# Fitting a helical minibinder to a PadR family regulator

This site poses a mixed chemical problem: aromatic rings and small nonpolar side chains on helices lie beside strands rich in lysine and arginine. A binder must cover the first surface while accommodating the charges of the second. The target is a PadR family transcriptional regulator from the PVC group of bacteria.

Target sequence: MSVGMDTELLKGTLTLLILSLLSRKPMYGYEMAATVHRDTGGAFTWREGSLYPSLHKLQADGLIDGRWEEKETGRKRRYYHITPAGRAVLKAKTESWAELCGAVNLILEASRGRT

Starting binder, 78 residues: SEEEEREFFEELLRELREIMPDKAEYFKEIYELYKEISKDPEKREEFLDAFEDFIEELKKNPSEELIKFFIRFLRSML

In silico complex, binder last:
């Protein structure tokens, strides 16, 4: 049984997750999915129609760029690359996330400290 | 070609059956997902690339959880 995350809490985070992964290095779609699954111990579960629609939107917004690369076998693999605009959005969203988490944690800590 | 890609898909599906013969429900689901996803040629290419990697990974560590993860990944392509 995986430790599932609340789907409403996940709704705004896909952009942050994808851009964060791609800031490390270019990745292909399965690689991104596998990395998140492995790194979260299965706690994060990709919802139906979540990853590739998000990649499409990010590409349409100019935040990432998909490029086909040819493998030794002649088959092709599509790598996604973060753009300078994507890095700017990643920075802004990381800061917003940290701010939100800090504010929420202050309330939760205050509530737990009250009896 | 599309015919060559379908033959490659069927080859990968046969390999999956050989590795984990008792998982017929998953084979059917992967087949249905291929039919839907492959309508887009670019998604078809990414599907086959991912399926090949998944098979390589499964050979090293056969796992029902890995199959379930792969199916969730495929659904994320819809």
């Amino acid at each position: 049984m995986s430790v599932g995350m609340d789907t409403e809490l996940l709704k705004g985070t896909l952009t942050l997750l994808i851009l964060s992964l791609l800031s490390r290095k270019p990745m292909y779609g399965y690689e991104m999915a596998a990395t998140v699954h492995r790194d979260t111990g299965g706690a994060f579960t990709w919802r139906e129609g979540s990853l590739y629609p998000s990649l499409h939107k990010l590409q349409a917004d100019g935040l990432i760029d998909g490029r086909w690369e040819e493998k030794e076998t002649g088959r092709k693999r599509r790598y996604y690359h973060i753009t300078p605009a994507g890095r700017a959005v990643l920075k802004a969203k990381t800061e917003s996330w940290a701010e939100l988490c800090g504010a929420v944690n202050l309330i939760l800590e205050a509530s737990r400290g009250r009896t | 070609s599309e015919e060559e890609e379908r033959e490659f898909f069927e080859e990968l599906l046969r390999e999956l059956r050989e590795i984990m013969p008792d998982k017929a429900e998953y084979f059917k689901e992967i087949y249905e997902l291929y039919k839907e996803i492959s309508k887009d040629p670019e998604k078809r290419e990414e599907f086959l690339d991912a399926f090949e990697d998944f098979i390589e990974e499964l050979k090293k560590n056969p796992s029902e959880e890995l199959i379930k993860f792969f199916i969730r990944f495929l659904r994320s392509m819809l």

All structures and outcomes here are computed, and none of these binders has been made or tested. Each variant is built on the incumbent, the best design so far, and compared with it.

## 1. Glutamate 42 to aspartate

Binder Glu42, in helix 3, rests against target Trp68 and forms a salt bridge with target Arg78. Does shortening it help or hurt?

Result: It is predicted to help, and the Asp42 variant becomes the incumbent. Asp42 still touches Trp68 but lacks the salt bridge in this model, while binder Glu46 gains a hydrogen bond to target Tyr52. The shorter side chain may let its neighbor settle better.

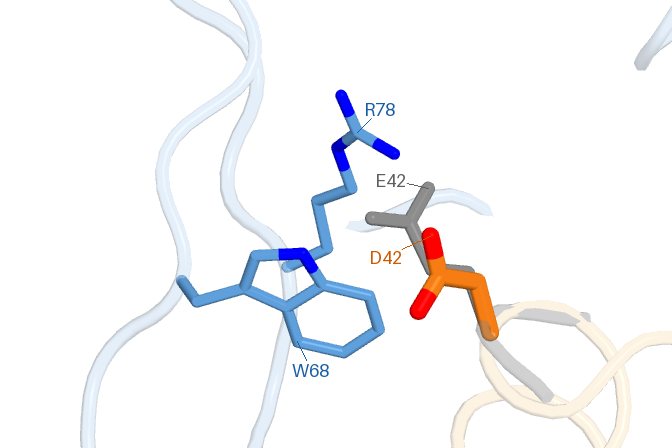
Glutamate 42 (gray) to aspartate (orange), with target Trp68 and Arg78 in blue. In every panel, a dashed line is a polar contact in that particular model; only those that persist from model to model count as bonds in the text.

## 2. Aspartate 42 to phenylalanine

Binder Asp42 lies against target Trp68. Would you keep or drop a variant with phenylalanine here?

Result: Drop it; predicted binding suffers greatly. Phe42 also meets Trp68, but the backbone hydrogen bond between binder Ser76 and target Tyr52 disappears. A small acid probably suits this basic neighborhood better than a bulky ring.

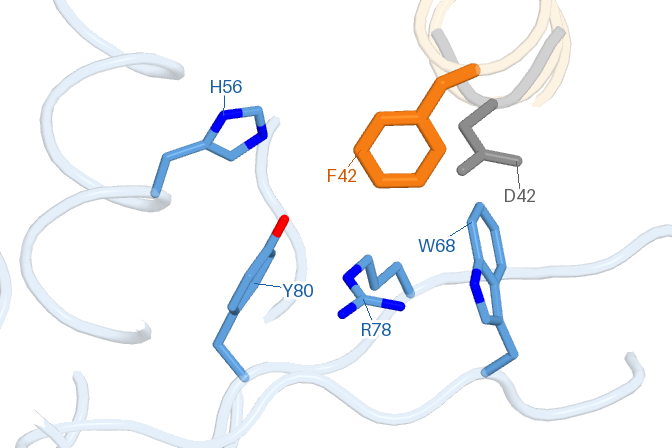
Aspartate 42 to phenylalanine, with target His56, Trp68, Arg78 and Tyr80.

## 3. Arginine 72 to tyrosine

Binder Arg72, in helix 4, only grazes target His37 and Trp46. Is tyrosine harmful or helpful to the complex?

Result: Neither; the prediction is roughly neutral, and Arg72 stays. Tyr72 reaches target Arg47, and binder Glu57 settles against target Tyr30. Binder Arg75 and Ser76 lose their backbone hydrogen bonds to the target, and binder Leu78 leaves target Glu48, so gains and losses may cancel.

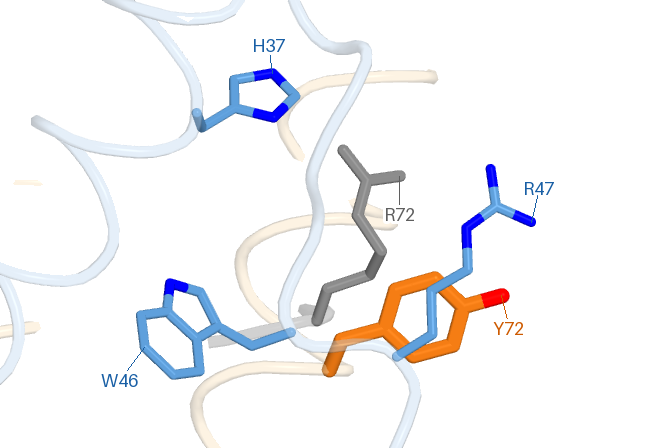
Arginine 72 to tyrosine, with target His37, Trp46 and Arg47.

## 4. Phenylalanine 69 to glycine

Binder Phe69, in helix 4, covers target Tyr30, Ala33, Ala34 and His37. Would you estimate that glycine improves, impairs or maintains binding?

Result: It likely impairs binding severely. Gly69 makes no lasting contact, and other contacts rearrange around target Tyr30 and Arg75. Removing the ring presumably uncovers a nonpolar patch, and glycine may also weaken the helix.

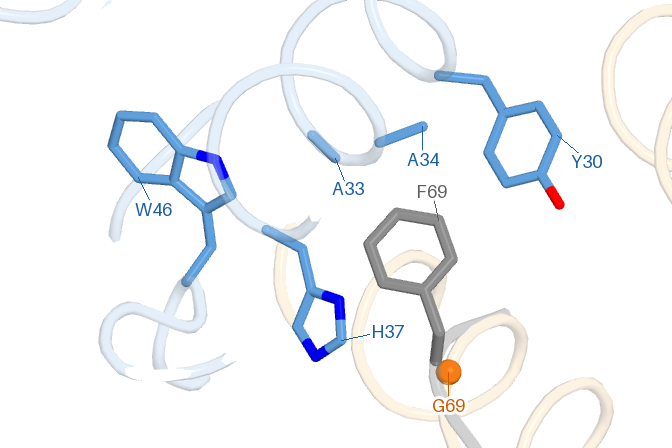
Phenylalanine 69 to glycine, with target Tyr30, Ala33, Ala34 and His37.

## 5. Phenylalanine 69 to leucine

The incumbent's Phe69 spans the target helix from Tyr30 to His37. Does leucine, nonpolar but smaller, help or hurt?

Result: It hurts predicted binding. Leu69 reaches only target Ala34 and His37. Binder Phe54 picks up Tyr30, but the end of helix 4 loses its backbone hydrogen bonds to the target. Nonpolar character without a ring's breadth seems insufficient.

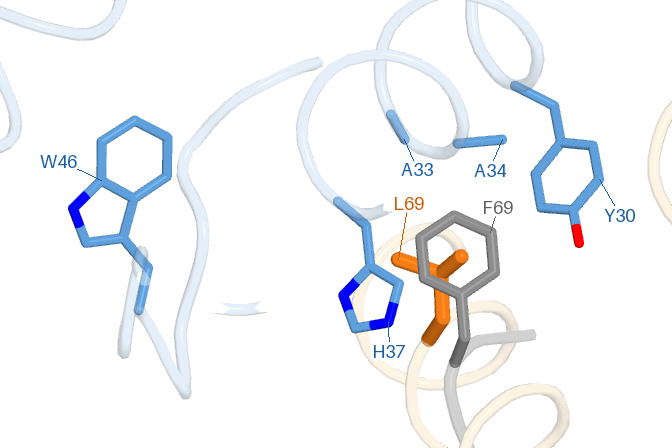
Phenylalanine 69 to leucine, with target Tyr30, Ala33, Ala34 and His37.

## 6. Phenylalanine 73 to tryptophan

One turn along helix 4, binder Phe73 nestles among target Gly29, Tyr30, Ala33, Leu51 and Tyr52. Would you keep the tryptophan variant or drop it?

Result: Drop it; modelled binding suffers badly. Trp73 retains the other neighbors but loses Leu51, and binder Ser76 loses its backbone bond to Tyr52. The larger ring probably cannot sit as deeply.

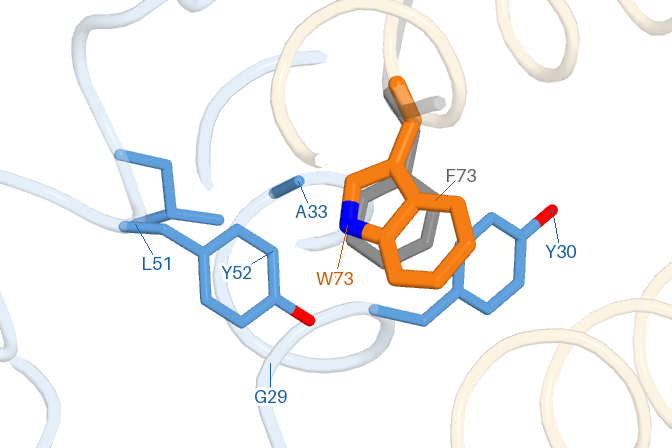
Phenylalanine 73 to tryptophan, with target Gly29, Tyr30, Ala33, Leu51 and Tyr52.

## 7. Glutamate 45 to arginine, phenylalanine 69 to methionine

Binder Glu45, in helix 3, touches target Trp68 and Lys76, hydrogen bonds to the latter's backbone and pairs with target Arg75. Binder Phe69 covers the patch around target Ala33. Is this double swap harmful or helpful?

Result: Very harmful, by prediction. The variant has no reliable placement on the target, so its contacts cannot be read. Charge repulsion and loss of the ring are both plausible causes, and neither swap is isolated.

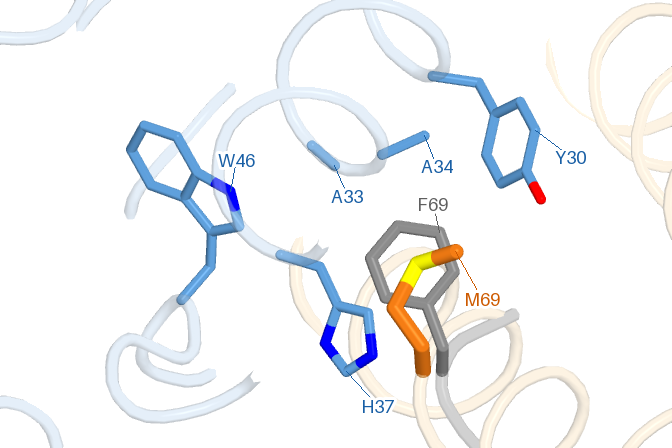
Phenylalanine 69 to methionine, with target Tyr30, Ala33, Ala34 and His37.

## 8. Glutamate 46 to lysine

Binder Glu46, in helix 3, sits among target Tyr52, Trp68 and Arg78, hydrogen bonded to the tyrosine. Do you expect lysine to improve, impair or maintain binding?

Result: It likely impairs binding greatly. No dependable bound arrangement emerges. A positive charge beside Arg78, replacing a hydrogen bond acceptor, is a reasonable suspect.

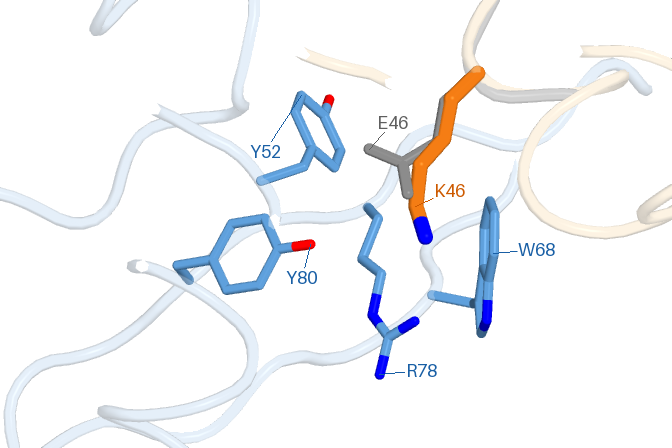
Glutamate 46 to lysine, laid onto the earlier design's pose, with target Tyr52, Trp68, Arg78 and Tyr80.

## 9. Phenylalanines 69 and 73 to tyrosine

Both binder rings touch target Tyr30 and Ala33, with Phe73 extending to target Leu51 and Tyr52. Does adding a hydroxyl to each help or hurt?

Result: It hurts predicted binding badly. Tyr69 hydrogen bonds to the target backbone at Ala33 and Ala34, while Tyr73 does so at Tyr30 and loses Tyr52. These bonds may not repay the cost of stripping water from the hydroxyls, though either swap could be responsible.

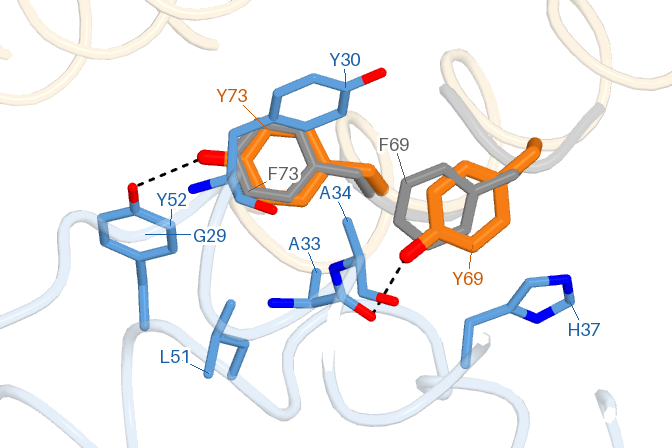
Phenylalanines 69 and 73 to tyrosine, with target Tyr30, Ala33, Ala34, Leu51 and Tyr52.

## 10. Glutamate 46 to tryptophan

Binder Glu46 contacts the target's aromatic Tyr52 and Trp68 as well as its Arg78. Would you keep or drop a tryptophan here?

Result: Drop it; computed binding falls sharply. Trp46 touches only Tyr52, and binder Glu45 lets go of target Arg75 and Lys76. The bulk probably disturbs a site better suited to a carboxylate.

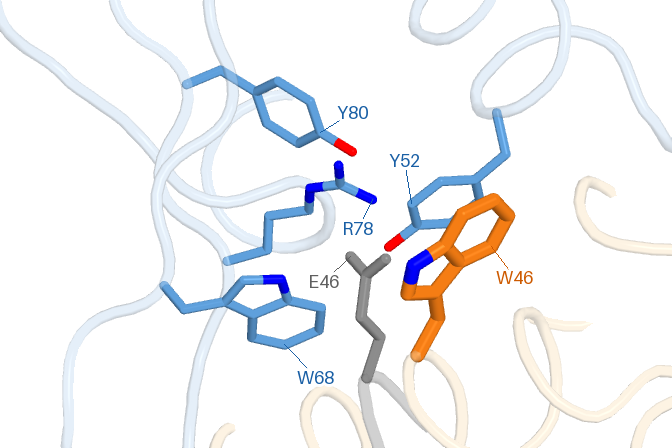
Glutamate 46 to tryptophan, with target Tyr52, Trp68, Arg78 and Tyr80.

## 11. Phenylalanine 69 to tryptophan

Binder Phe69 lies across target Tyr30, Ala33, Ala34 and His37. Is a larger ring harmful or helpful?

Result: Neither; predicted binding is about the same, and Phe69 stays. Trp69 covers the same residues, and binder Phe54 joins in on Tyr30. This position appears to need a broad aromatic face and to offer more room than position 73.

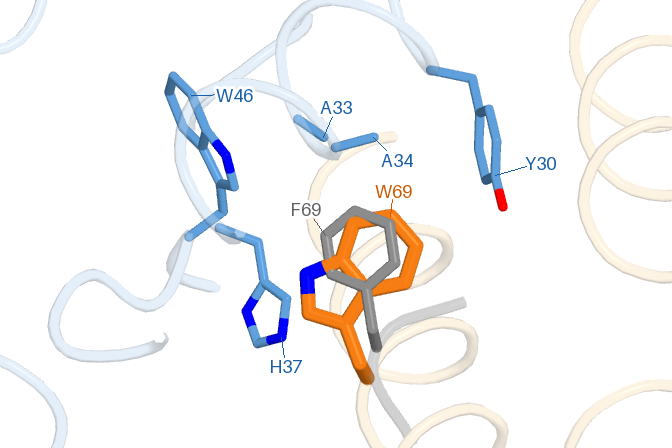
Phenylalanine 69 to tryptophan, with target Tyr30, Ala33, Ala34 and His37.

## 12. Glutamate 57 to phenylalanine

Binder Glu57, in helix 3, hydrogen bonds to target Tyr30. By your estimate, does phenylalanine improve, impair or maintain binding?

Result: It likely impairs binding. Phe57 finds no steady partner on the target. Binder Phe54 gains contact with Tyr30, but that apparently cannot replace the hydrogen bond.

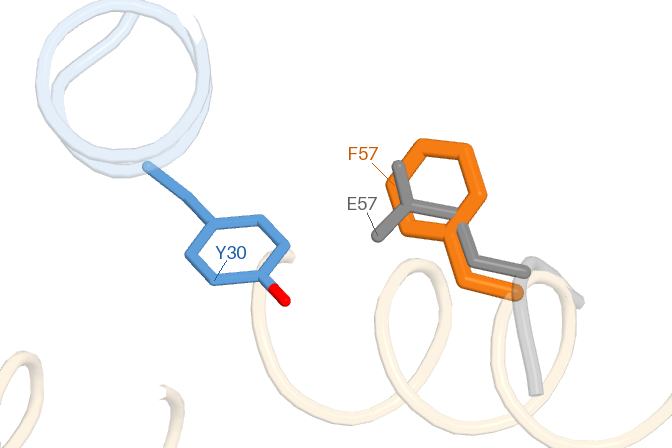
Glutamate 57 to phenylalanine, with target Tyr30.

## 13. Arginine 72 to isoleucine

Binder Arg72 lightly brushes target His37 and Trp46. Does isoleucine help or hurt?

Result: It helps predicted binding, and Ile72 joins Asp42 in the incumbent. Ile72 tucks against target loop residues Thr45 and Trp46. A compact nonpolar side chain probably fits here better than flexible arginine or the longer tyrosine.

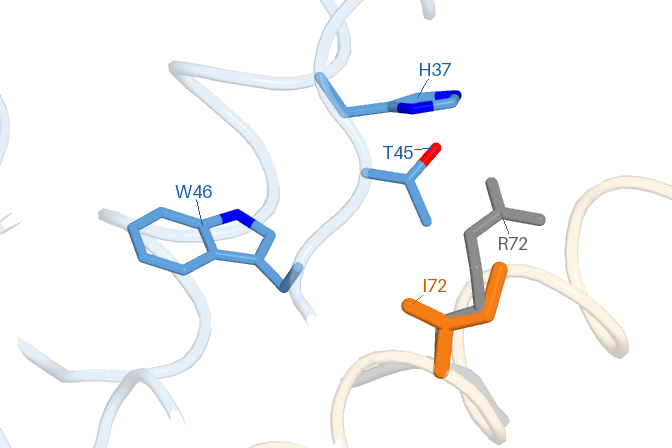
Arginine 72 to isoleucine, with target His37, Thr45 and Trp46.

## 14. Glutamate 36 to arginine, glutamate 45 to isoleucine

Binder Glu36, in helix 2, has no stable target contact. Binder Glu45 touches target Trp68 and Lys76, with polar bonds to target Arg75 and the Lys76 backbone. Would you keep this double variant or drop it?

Result: Keep it; predicted binding improves, and both swaps enter the incumbent. Ile45 gives up the polar bonds but stays against Trp68 and Lys76, while Arg36 just reaches target Glu48. Nonpolar packing or weak charge attraction could contribute, and the credit cannot be divided.

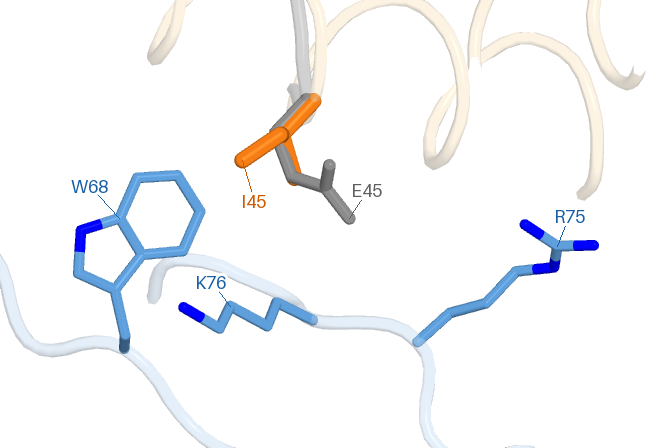
Glutamate 45 to isoleucine, with target Trp68, Arg75 and Lys76.

## 15. Glutamate 46 to lysine, glutamate 52 to aspartate

Binder Glu46 now hydrogen bonds to target Tyr52 and Tyr80, beside Trp68 and Arg78. Binder Glu52, also in helix 3, pairs with target Lys71. Are these swaps harmful or helpful?

Result: Strongly harmful in the model, which cannot place the binder with confidence. Lys46 alone has the same effect in variant 8, so charge reversal probably suffices, and Asp52 cannot be judged.

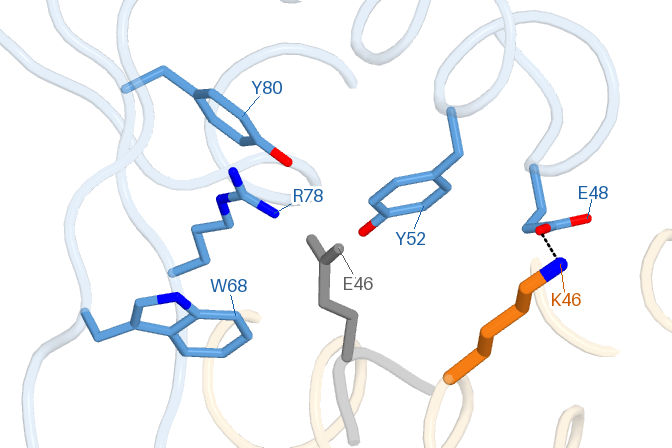
Glutamate 46 to lysine, with target Glu48, Tyr52, Trp68, Arg78 and Tyr80.

## 16. Lysine 23 to valine

Binder Lys23 lies in a loop without lasting target contact. Would you estimate that valine improves, impairs or maintains binding?

Result: It likely maintains binding, and the incumbent keeps Lys23. Val23 does not engage the target either, which presumably explains the indifference.

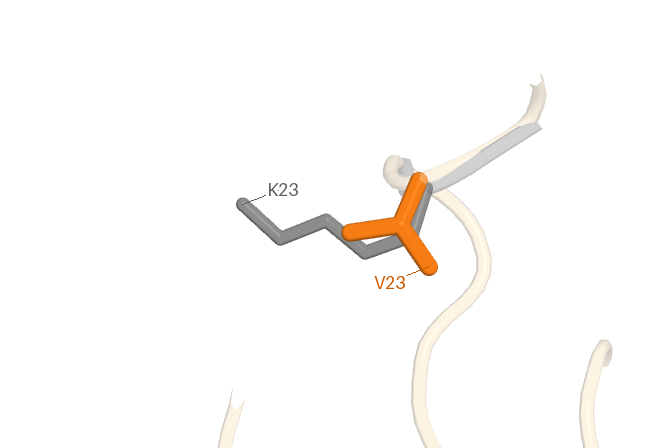
Lysine 23 to valine, with no target residue near enough to draw.

## 17. Phenylalanine 69 to isoleucine

Binder Phe69 still covers target Tyr30, Ala33, Ala34 and His37. Does branched, nonpolar isoleucine help or hurt?

Result: It hurts predicted binding greatly. Ile69 retains only Ala33 and His37. Despite new contacts elsewhere, binder Ile72 loses target Thr45, binder Phe73 loses target Tyr52, and binder Asp42 loses the salt bridge to target Arg78 that it makes in the incumbent. Without the ring, the binder seems to sit differently.

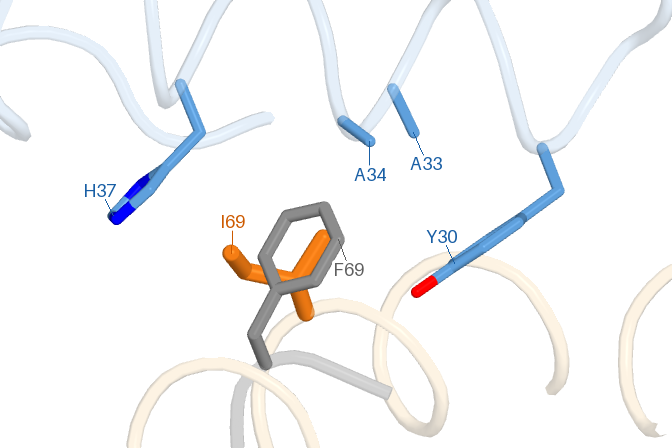
Phenylalanine 69 to isoleucine, with target Tyr30, Ala33, Ala34 and His37.

## 18. Aspartate 49 to asparagine

Binder Asp49, in helix 3, forms salt bridges with target Lys71 and Arg77. Would you keep or drop a variant with its neutral amide counterpart?

Result: Drop it; expected binding suffers severely. Asn49 hydrogen bonds to target Lys71 and the Lys76 backbone, but both salt bridges vanish. Binder Glu46 and Ser76 also lose their respective bonds to target Tyr80 and Tyr52. Since the shape hardly changes, charge is probably what matters.

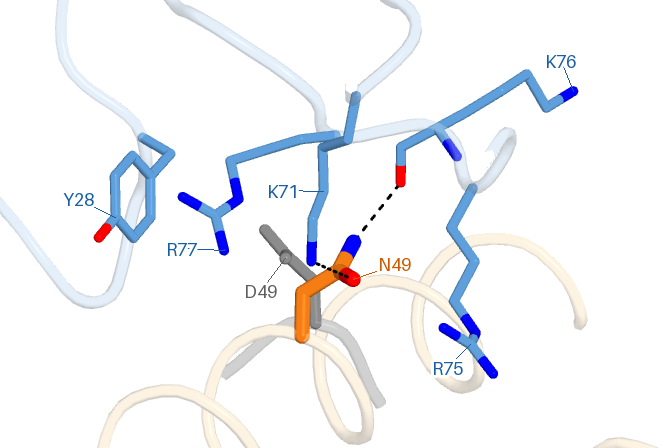
Aspartate 49 to asparagine, with target Tyr28, Lys71, Arg75, Lys76 and Arg77.

## What this target wants

The best design carries Arg36, Asp42, Ile45 and Ile72, and is predicted to bind far better than the start, with a confidently modelled interface.

Final sequence: SEEEEREFFEELLRELREIMPDKAEYFKEIYELYKRISKDPDKRIEFLDAFEDFIEELKKNPSEELIKFFIIFLRSML

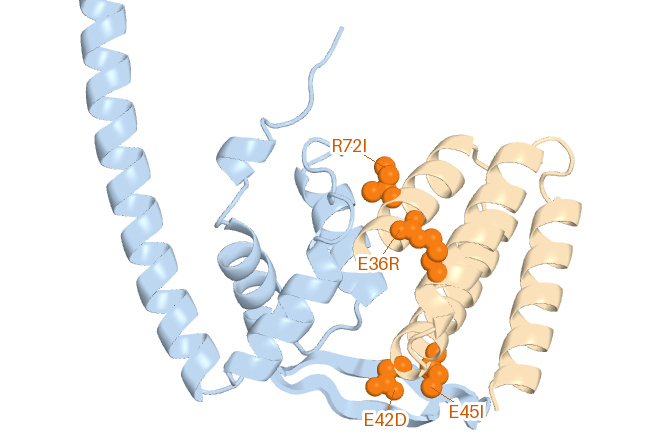
The final complex, with the target pale blue, the binder pale orange and the changed side chains as orange spheres.

The predictions favor an acidic helix 3 facing the target's basic strands. Binder Glu46 and Asp49 have the strongest support, the first among target Tyr52, Arg78 and Tyr80, the second between target Lys71 and Arg77. Aspartate suits binder position 42, a hydrogen bond partner for target Tyr30 suits 57, and isoleucine fits at 45, at least alongside Arg36. Binder Asp53 also engages target Tyr28 and Arg77, though no variant probes it.

On helix 4, the predictions favor nonpolar side chains of particular shapes: phenylalanine or tryptophan at 69, isoleucine at 72 against the target loop, and phenylalanine at 73, reaching target Leu51. They disfavor glycine or aliphatic residues at 69, tryptophan at 73, tyrosines at both positions together, bulky rings at 42, 46 or 57, a positive charge at 46, and loss of the negative charge at 49.